# Side-chain replacements in a minibinder against a COQ10 START domain protein

The target is the coenzyme Q-binding protein COQ10 START domain-containing protein from Bacillaceae.

Target sequence: MGQLKIQASLSGLNSNDVYKKIGNFKNYNKYVDIVRSISVENIDQNTSISSWEIEFENGILRWKERDVFEDKDKVIFFEMIEGDIEKFNGYWKIIKNKSGCQILFFADYDLGINMLNDILDPIAGNLLLDTIKSILIGLFENIHITVEELKTLSVEEEC

Starting binder sequence: ETVVEKLRRYLKQGDIVEYFKVMRSFMRLYVAVMREINKRIKASKSEKEKAELRKLREEIRKYVYGNILKELAKEIRAWKAAQ

Predicted structure:
């Protein structure tokens, strides 16, 4: 298992417009090269089910997630319902600042393998980080990634 | 093509997402096999059959963790170091 965190900044952009663009998942196929397919089913005013196919060279990662939109706070919560990995749960958050806005991304992930985790979790974590970076770069010109953190939950060794 | 042959092929091709999918399937197969053996142990009325099934269960566990996973760990570490 592991956790990943990204922070990015955008100058001169309205935080509401950034929030809306991040949350308009159905359009990712137009802007983000690695998004092979995306479909969205609206459940109610603030909840939808999105289904994703992300292409990695000759491989495809597929999943379905539940998305909850908290428009007032500019937060999108996501929770994996089913997919090629066991867990990918977290949120997007957009914060207005003096010069534009900041995008926060956080996720917990679990491969569901329970074998070789000390090796596989860091590899998977970097792949997922690169995926989120590719999304951000595809959606926004002149975006600046300011923080990238990956934390894997491995057995702690004593010296 | 065996599971180990698939894992090696995907790793050589750099298809790490497909590698993870096969690894997850392998884990699920192992759990399903062990669950089936446990069901047969519980249902058996023969202590000789129970002992044979427990021995089979231990042999499978040792082969997967002692042989297969040890080889795969070396290979994925080498692949990662070459990236």
């Amino acid at each position: 298992m592991g956790q990943l965190k990204i922070q990015a900044s955008l100058s001169g952009l309205n935080s509401n417009d950034v929030y809306k663009k991040i949350g308009n998942f159905k359009n990712y196929n137009k802007y983000v090269d690695i998004v092979r397919s995306i479909s969205v089913e609206n459940i109610d005013q603030n909840t939808s089910i999105s289904s994703w196919e992300i292409e990695f060279e000759n491989g495809i990662l597929r999943w379905k997630e539940r998305d909850v939109f908290e428009d007032k706070d500019k937060v999108i919560f996501f929770e994996m319902i089913e997919g090629d990995i066991e867990k990918f749960n977290g949120y997007w958050k957009i914060i207005k600042n003096k010069s534009g806005c900041q995008i926060l991304f956080f996720a917990d992930y679990d491969l569901g393998i329970n074998m070789l985790n000390d090796i596989l979790d860091p590899i998977a974590g970097n792949l997922l980080l690169d995926t989120i970076k590719s999304i951000l770069i595809g959606l926004f010109e002149n975006i600046h990634i300011t923080v990238e953190e990956l934390k894997t939950l491995s057995v702690e060794e004593e010296c | 093509e065996t599971v180990v042959e698939k894992l090696r092929r995907y790793l050589k091709q750099g298809d790490i997402v497909e590698y993870f999918k096969v690894m997850r399937s392998f884990m699920r197969l192992y759990v399903a096999v062990m669950r089936e053996i446990n069901k047969r142990i519980k249902a058996s009325k023969s202590e000789k059959e129970k002992a044979e099934l427990r021995k089979l269960r231990e042999e499978i566990r040792k082969y997967v963790y002692g042989n297969i996973l040890k080889e795969l760990a070396k290979e994925i570490r080498a692949w990662k170091a070459a990236q």

All structures and binding effects here are model predictions, so experiments might show something different.

Mutant 1. What does Tyr19→Met/Arg24→Ala/Phe26→Tyr do to the starting binder, our initial template? Tyr19 grazes target Leu120, and Phe26 rests on target Met115. Arg24 hydrogen-bonds to the target backbone at Gly83 and Asp84 and forms a salt bridge with Glu86. Result: The predicted effect is strongly negative, with no reliable placement on the target, so the template stays. Alanine cannot make arginine's polar contacts, which may be part of the cause.

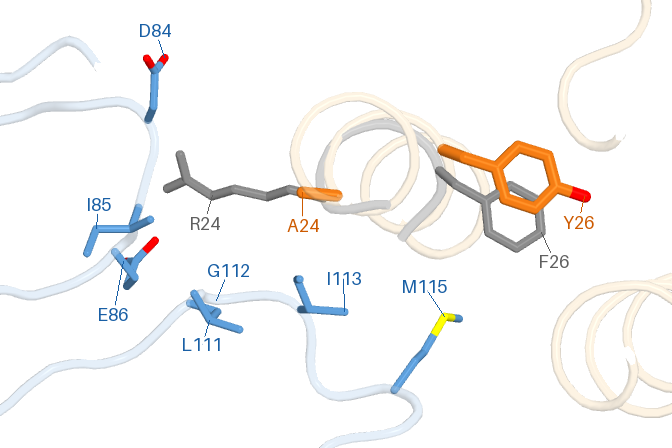
Arg24→Ala/Phe26→Tyr overlaid on the template's pose, with old side chains gray, new ones orange and target residues, including Asp84, Glu86 and Met115, blue. Each close-up shows one of several predicted models, with close polar atoms joined by dashes; the text follows the consensus of the predictions, so the two can differ.

Mutant 2. How does the binder fare with Lys21→Phe/Arg24→Lys/Lys80→Leu? Lys21 and Arg24 form salt bridges with target Asp84 and Glu86, respectively, while Lys80 lies against target Ile123. Result: It scores far below the template, and its position on the target is uncertain. Phenylalanine removes a charge facing an acidic loop, and lysine offers fewer hydrogen bonds than arginine; either could matter.

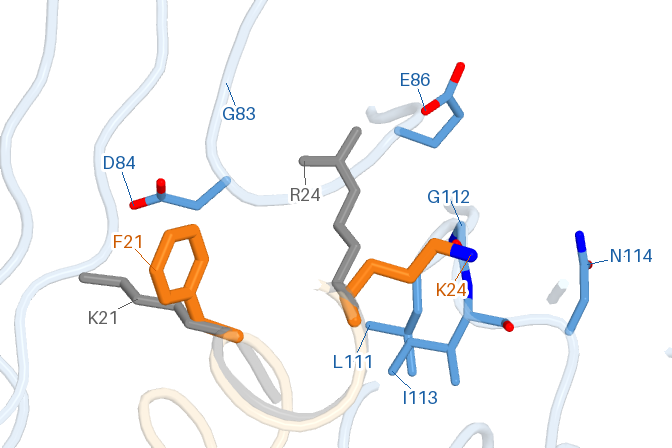
Arg24→Lys/Lys21→Phe laid onto the template's pose, near target Gly83, Asp84 and Glu86.

Mutant 3. What follows from Leu69→Asp/Ala73→Leu/Arg77→His in the binder's third helix? Leu69 contacts target Met115, Ala73 brushes target Leu116 and Ile119, and Arg77 leans on that same Ile119. Result: These replacements are predicted to weaken binding greatly, and no dependable complex emerges. Placing aspartate against a nonpolar methionine is a plausible cost.

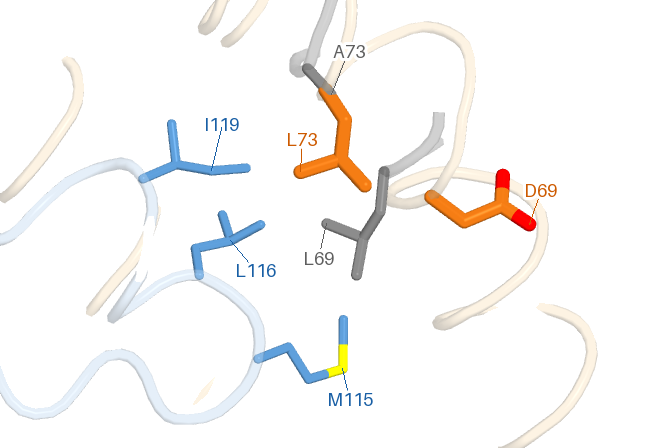
Leu69→Asp/Ala73→Leu with target Met115, Leu116 and Ile119.

Mutant 4. What is the effect of Ile16→Leu/Met23→Ala/Val33→Glu? Binder Ile16 lightly touches target Ile123 and Leu127, Met23 sits against target Ile113 and Met115, and Val33 has no lasting target contact. Result: The mutant scores far above the template and takes its place. Leu16 meets target Glu57, Ala23 keeps the Ile113 contact, and Glu33 stays off the interface. Binder Gln13 and Gly14 gain backbone hydrogen bonds to target Asn58, while binder Glu18 loses its contacts with target Gly59 and Ile60. A smaller residue at 23 may let the helix settle differently, though no replacement is tested alone.

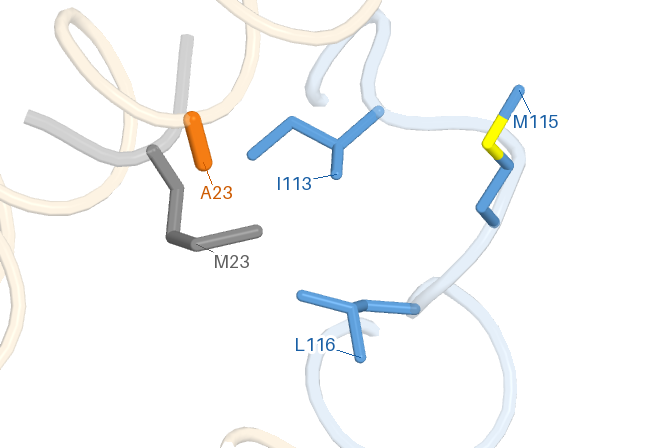
Met23→Ala with target Ile113, Met115 and Leu116.

Mutant 5. How does this new template respond to Asp15→His/Arg24→Lys/Met27→Lys? Asp15 skims target Asn58 and Gly59, Arg24 now bonds to the target backbone at Asp84 and Leu111, and Met27 covers target Ile113 and Met115. Result: The predicted effect is strongly negative. His15, Lys24 and Lys27 hydrogen-bond to target Asn58, Gly83 and Gly112, respectively, and Lys24 pairs with Glu86. These gains apparently fail to offset the lost nonpolar packing at 27 and the loss of the backbone bonds from binder Gln13 and Gly14.

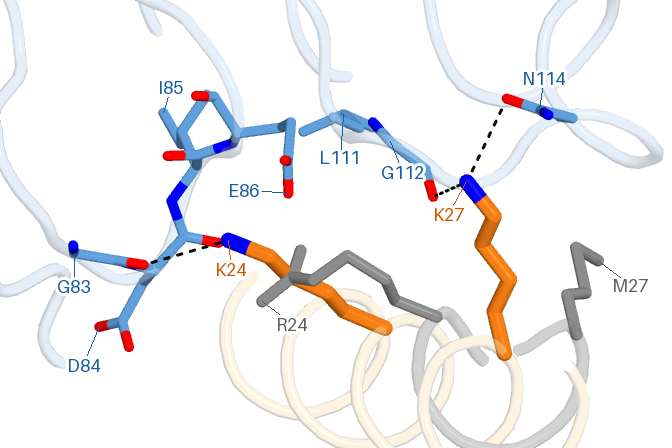
Arg24→Lys/Met27→Lys with target Gly83, Glu86 and Gly112.

Mutant 6. What happens with Phe20→Met/Arg24→Phe/Arg28→Asn? Binder Phe20 nestles among target Leu111, Ile113, Leu120 and Ala124, Arg24 bonds to the target backbone, and Arg28 pairs with target Glu86. Result: The combination is predicted to diminish binding sharply, leaving no clear binding mode. Removing two arginines beside the acidic loop is a likely contributor.

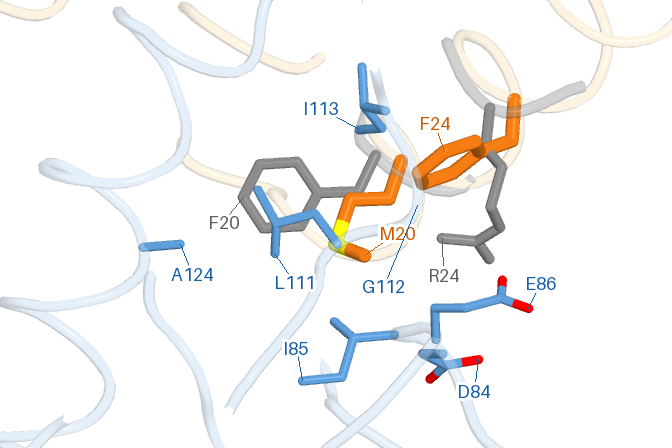
Arg24→Phe/Phe20→Met overlaid on the template's pose, near target Asp84, Glu86, Leu111 and Ile113.

Mutant 7. Where does Leu16→Ile/Ala23→Tyr/Arg24→Glu rank? Leu16 touches target Glu57, Ala23 touches target Ile113, and Arg24 donates hydrogen bonds to the target backbone. Result: It scores far below the template and cannot be placed with confidence. Glutamate may be repelled by target Asp84 and Glu86, and tyrosine may be too bulky for position 23.

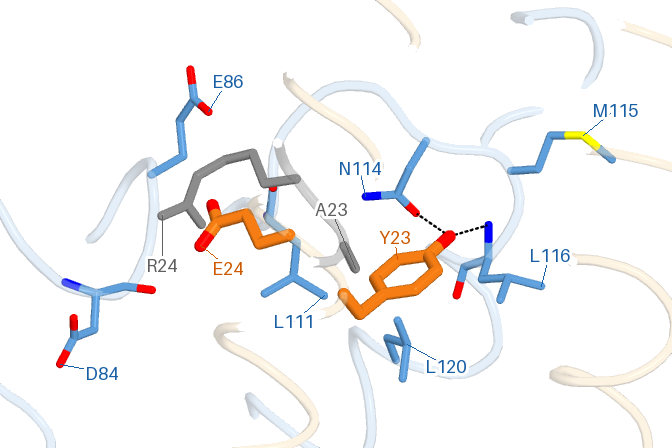
Arg24→Glu/Ala23→Tyr with target Asp84, Glu86, Met115 and Leu116.

Mutant 8. What comes of Tyr19→Ser/Tyr30→Asn/Tyr65→His? In the template, Tyr19 lies against target Leu120, while Tyr30 and Tyr65 both contact target Met115. Result: The set is predicted to weaken binding greatly. His65 still reaches Met115, but Ser19 and Asn30 make no consistent target contact. These short polar side chains probably leave nonpolar target surface uncovered.

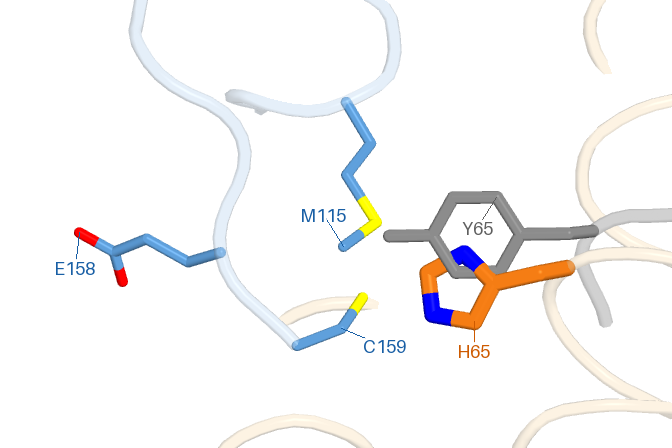
Tyr65→His with target Met115, Glu158 and Cys159.

Mutant 9. How does Val17→Arg/Phe20→Leu/Lys80→Tyr compare with the template? Val17 fits against target Phe56, Ile60, Leu61 and Asp84, Phe20 occupies the patch around target Leu111, and Lys80 touches target Ile123. Result: The predicted effect is strongly negative, with no trustworthy bound arrangement. A long, charged arginine seems poorly suited to valine's largely hydrophobic site.

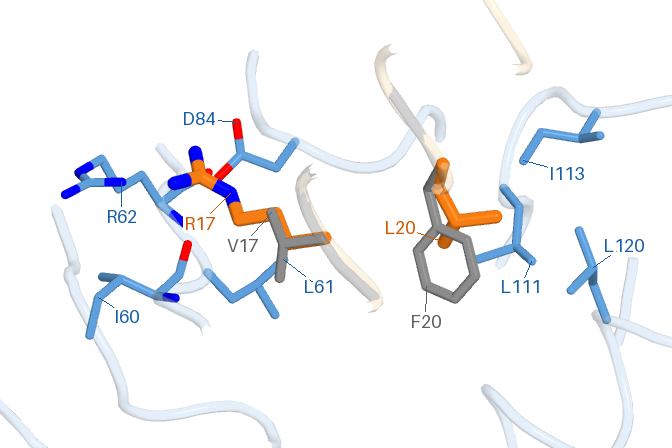
Val17→Arg/Phe20→Leu laid onto the template's pose, near target Ile60, Leu61, Arg62 and Leu111.

Mutant 10. What does Arg24→Met/Leu69→Tyr/Ile76→Glu do? Arg24 bonds to the target backbone, Leu69 contacts target Met115 and Leu116, and Ile76 sits among target Leu116, Ile119 and Leu120. Result: This mutant scores far below the template, and its docking is unresolved. Likely costs are the lost hydrogen bonds at 24 and a charge facing hydrophobic residues at 76.

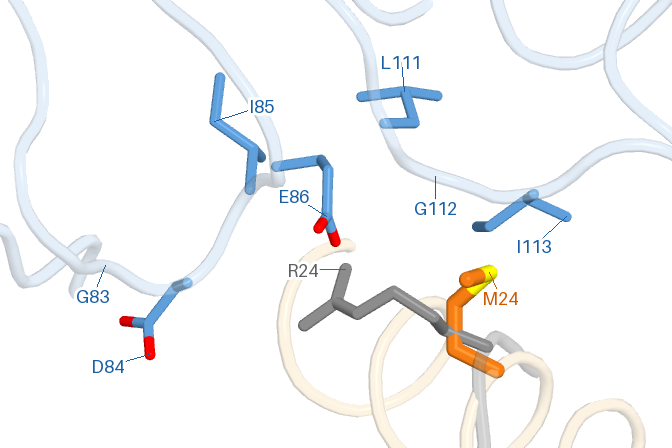
Arg24→Met overlaid on the template's pose, near target Asp84, Glu86 and Leu111.

Mutant 11. What changes with Tyr30→Trp/Leu72→Arg/Arg77→Val? The old residues rest on target Met115, Leu116 and Ile119, respectively. Result: The replacements are predicted to diminish binding severely, and the binder finds no convincing position. Arginine at 72 may suit the target leucine poorly, but there are no dependable contacts to confirm this.

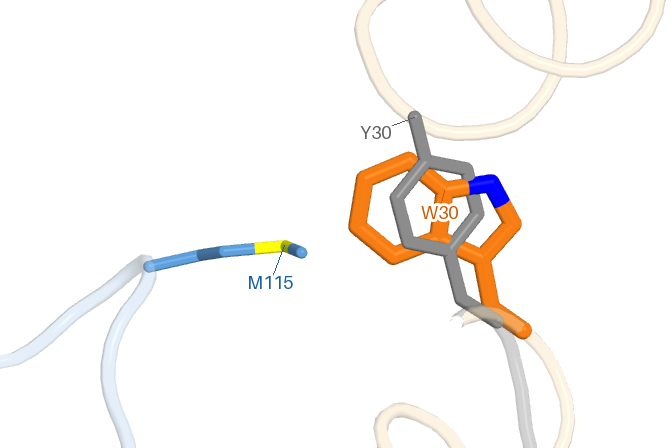
Tyr30→Trp laid onto the template's pose, beside target Met115.

Mutant 12. How does Phe20→His/Arg24→Trp/Tyr65→Asp fare? Phe20 fills the hydrophobic patch at target Leu111 and Ile113, Arg24 bonds to the target backbone, and Tyr65 contacts target Met115. Result: A large negative effect is predicted, with no well-defined complex. Two nonpolar contacts receive more polar side chains while the arginine is lost, so several causes are possible.

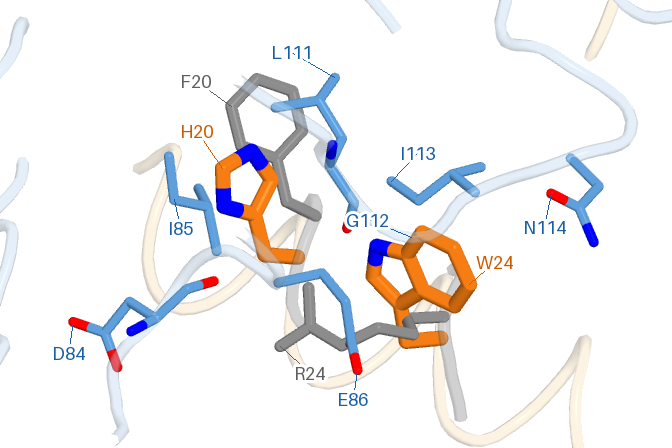
Arg24→Trp/Phe20→His overlaid on the template's pose, near target Asp84, Glu86, Leu111 and Ile113.

Mutant 13. What is the outcome of Leu69→Glu/Leu72→Phe/Ala73→Asp? Both binder leucines contact target Leu116, Leu69 also meets target Met115, and Ala73 grazes target Leu116 and Ile119. Result: The mutant scores far below the template and lacks a reliable placement. Two carboxylates would probably pay heavily for shedding water against this hydrophobic stretch.

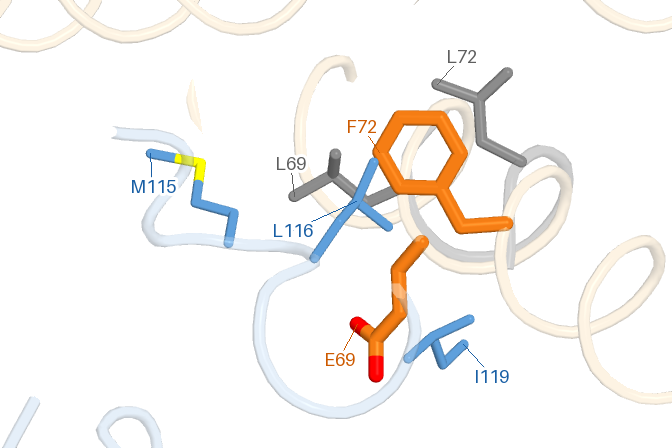
Leu72→Phe/Leu69→Glu laid onto the template's pose, near target Met115, Leu116 and Ile119.

Mutant 14. What follows from Tyr19→Gln/Phe20→His/Lys21→Ile? Tyr19 and Phe20 share target Leu120 as a partner, and Lys21 forms a salt bridge with target Asp84. Result: The set is predicted to weaken binding greatly, leaving the bound geometry uncertain. The chemistry looks mismatched both ways, with polar groups facing hydrophobic surface and isoleucine facing an acid.

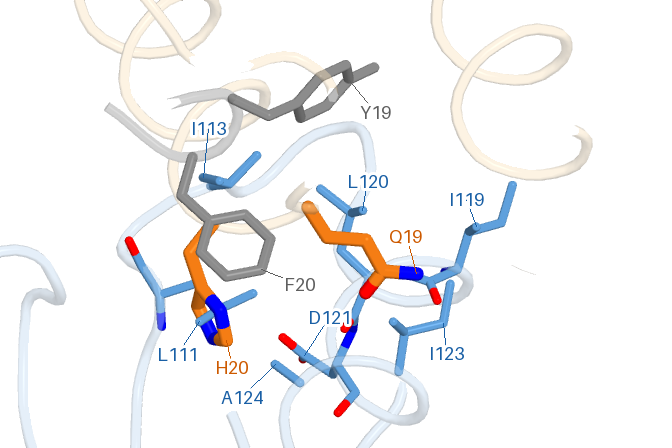
Phe20→His/Tyr19→Gln overlaid on the template's pose, near target Leu111, Ile113 and Leu120.

Mutant 15. What happens with Phe20→Met/Met27→Tyr/Leu69→Ala? Phe20 contacts target Leu111, Ile113, Leu120 and Ala124, Met27 covers target Ile113 and Met115, and Leu69 meets target Met115 and Leu116. Result: The combination is predicted to boost binding greatly and becomes the template. Met20 lies against target Ile85, Leu111 and Ile113, Tyr27 keeps its predecessor's partners and adds a hydrogen bond to target Asn114, and Ala69 retains Met115. Binder Arg24 gains bonds to the target backbone at Gly83 and Ile85, although the backbone bonds to target Asn58 disappear. Flexible methionine and hydrogen-bonding tyrosine may together improve the fit. Met20 also appears in mutant 6, suggesting that the arginine replacements are the trouble there.

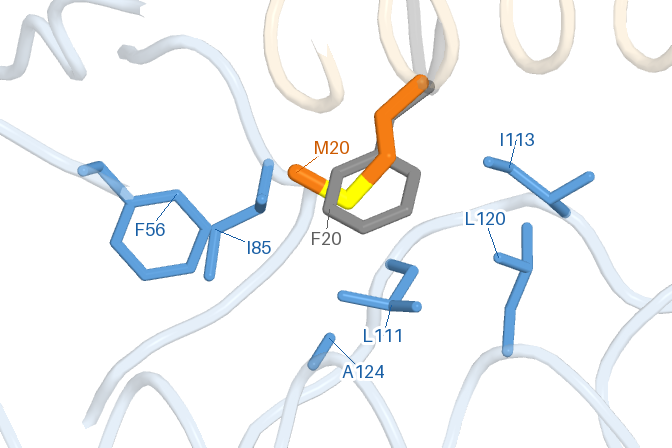
Phe20→Met with target Ile85, Leu111, Ile113 and Leu120.

Mutant 16. How does this template respond to Ala23→Gly/Arg28→Pro/Val64→Ala? Ala23 touches target Ile113, Arg28 pairs with target Glu86, and Val64 just reaches target Met115. Result: The predicted effect is strongly negative, and no credible complex forms. Glycine and proline both tend to destabilize helices, so the binder's second helix may suffer along with its contacts.

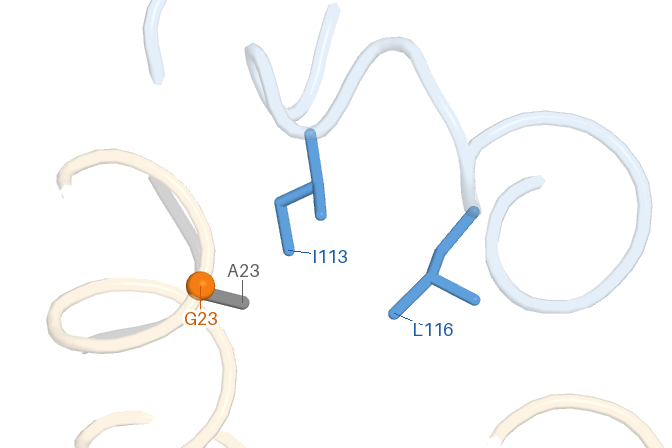
Ala23→Gly with target Ile113 and Leu116.

Mutant 17. Where does Lys21→Arg/Arg28→Trp/Ala73→Asp rank? Lys21 and Arg28 form salt bridges with target Asp84 and Glu86, respectively, and Ala73 rests on target Ile119. Result: It scores below the template. Arg21 keeps its salt bridge but approaches the like charge of target Arg62, Trp28 touches Glu86 without pairing charges, and Asp73 lies against Ile119. Poorer charge matching may explain the decline.

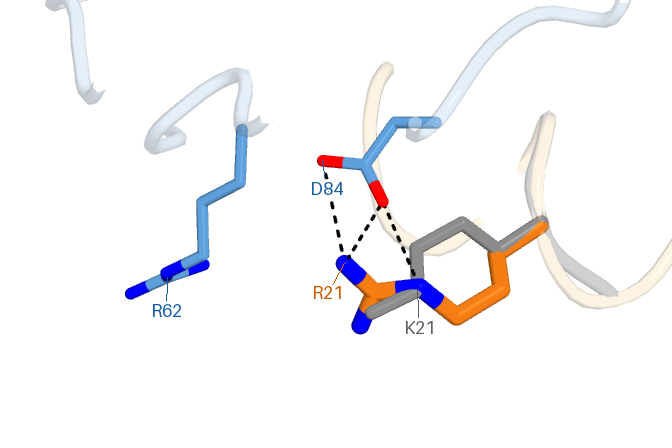
Lys21→Arg with target Arg62 and Asp84.

Mutant 18. What does Gln13→Glu/Arg28→Lys/Asn67→Asp do? Gln13 brushes target Asn58, Arg28 pairs with target Glu86, and Asn67 has no persistent target contact. Result: Predicted binding is essentially unchanged, and the template is kept. Lys28 preserves the salt bridge, Glu13 remains peripheral and Asp67 stays off the interface, which probably explains the tolerance.

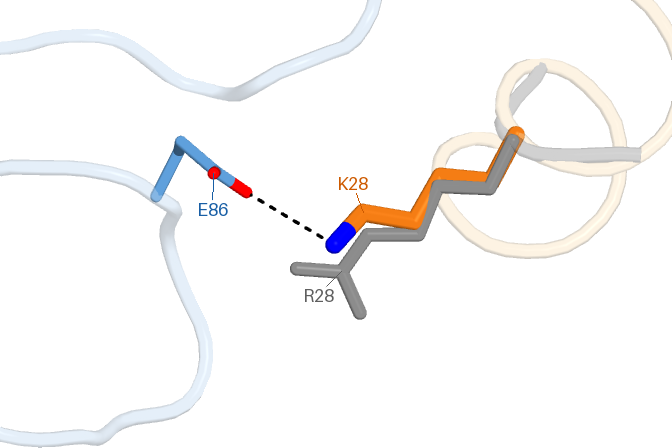
Arg28→Lys with target Glu86.

The best design overall is mutant 15, which scores far above the starting binder and carries Ile16→Leu/Phe20→Met/Met23→Ala/Met27→Tyr/Val33→Glu/Leu69→Ala.

Final binder sequence: ETVVEKLRRYLKQGDLVEYMKVARSFYRLYVAEMREINKRIKASKSEKEKAELRKLREEIRKYVYGNIAKELAKEIRAWKAAQ

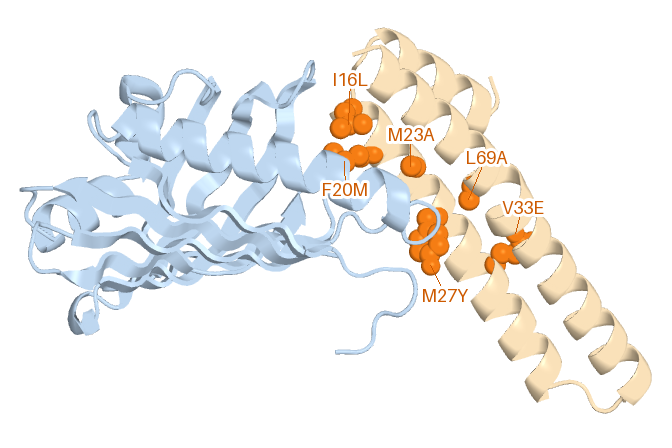
The whole final complex, with the target pale blue, the binder pale orange and side chains that differ from the start as orange spheres.

The predictions favor a binder whose second helix presents positive charge to the target's acidic loop. Binder Lys21 pairs with target Asp84, and either arginine or lysine at 28 pairs with target Glu86. Arg24 appears central, combining a salt bridge with hydrogen bonds to the target backbone. Every mutant lacking it scores far below its template, even with lysine there.

Around these charges, the predictions favor mostly nonpolar side chains: Leu16 beside target Glu57, Val17 against target Phe56, Ile60 and Leu61, Met20 against target Ile85, Leu111 and Ile113, a small alanine at 23, and Tyr27, which both packs and hydrogen-bonds. Binder Phe26 and, on the third helix, Tyr65, Ala69, Leu72, Ala73 and Ile76 cover the target's hydrophobic Met115, Leu116, Ile119 and Leu120.

The predictions disfavor charges at binder positions 17, 27, 69, 72, 73 and 76, histidine at 20, short polar substitutes for the contacting tyrosines, and glycine or proline within the second helix. Since every mutant combines replacements, these preferences are inferences from recurring patterns rather than isolated effects.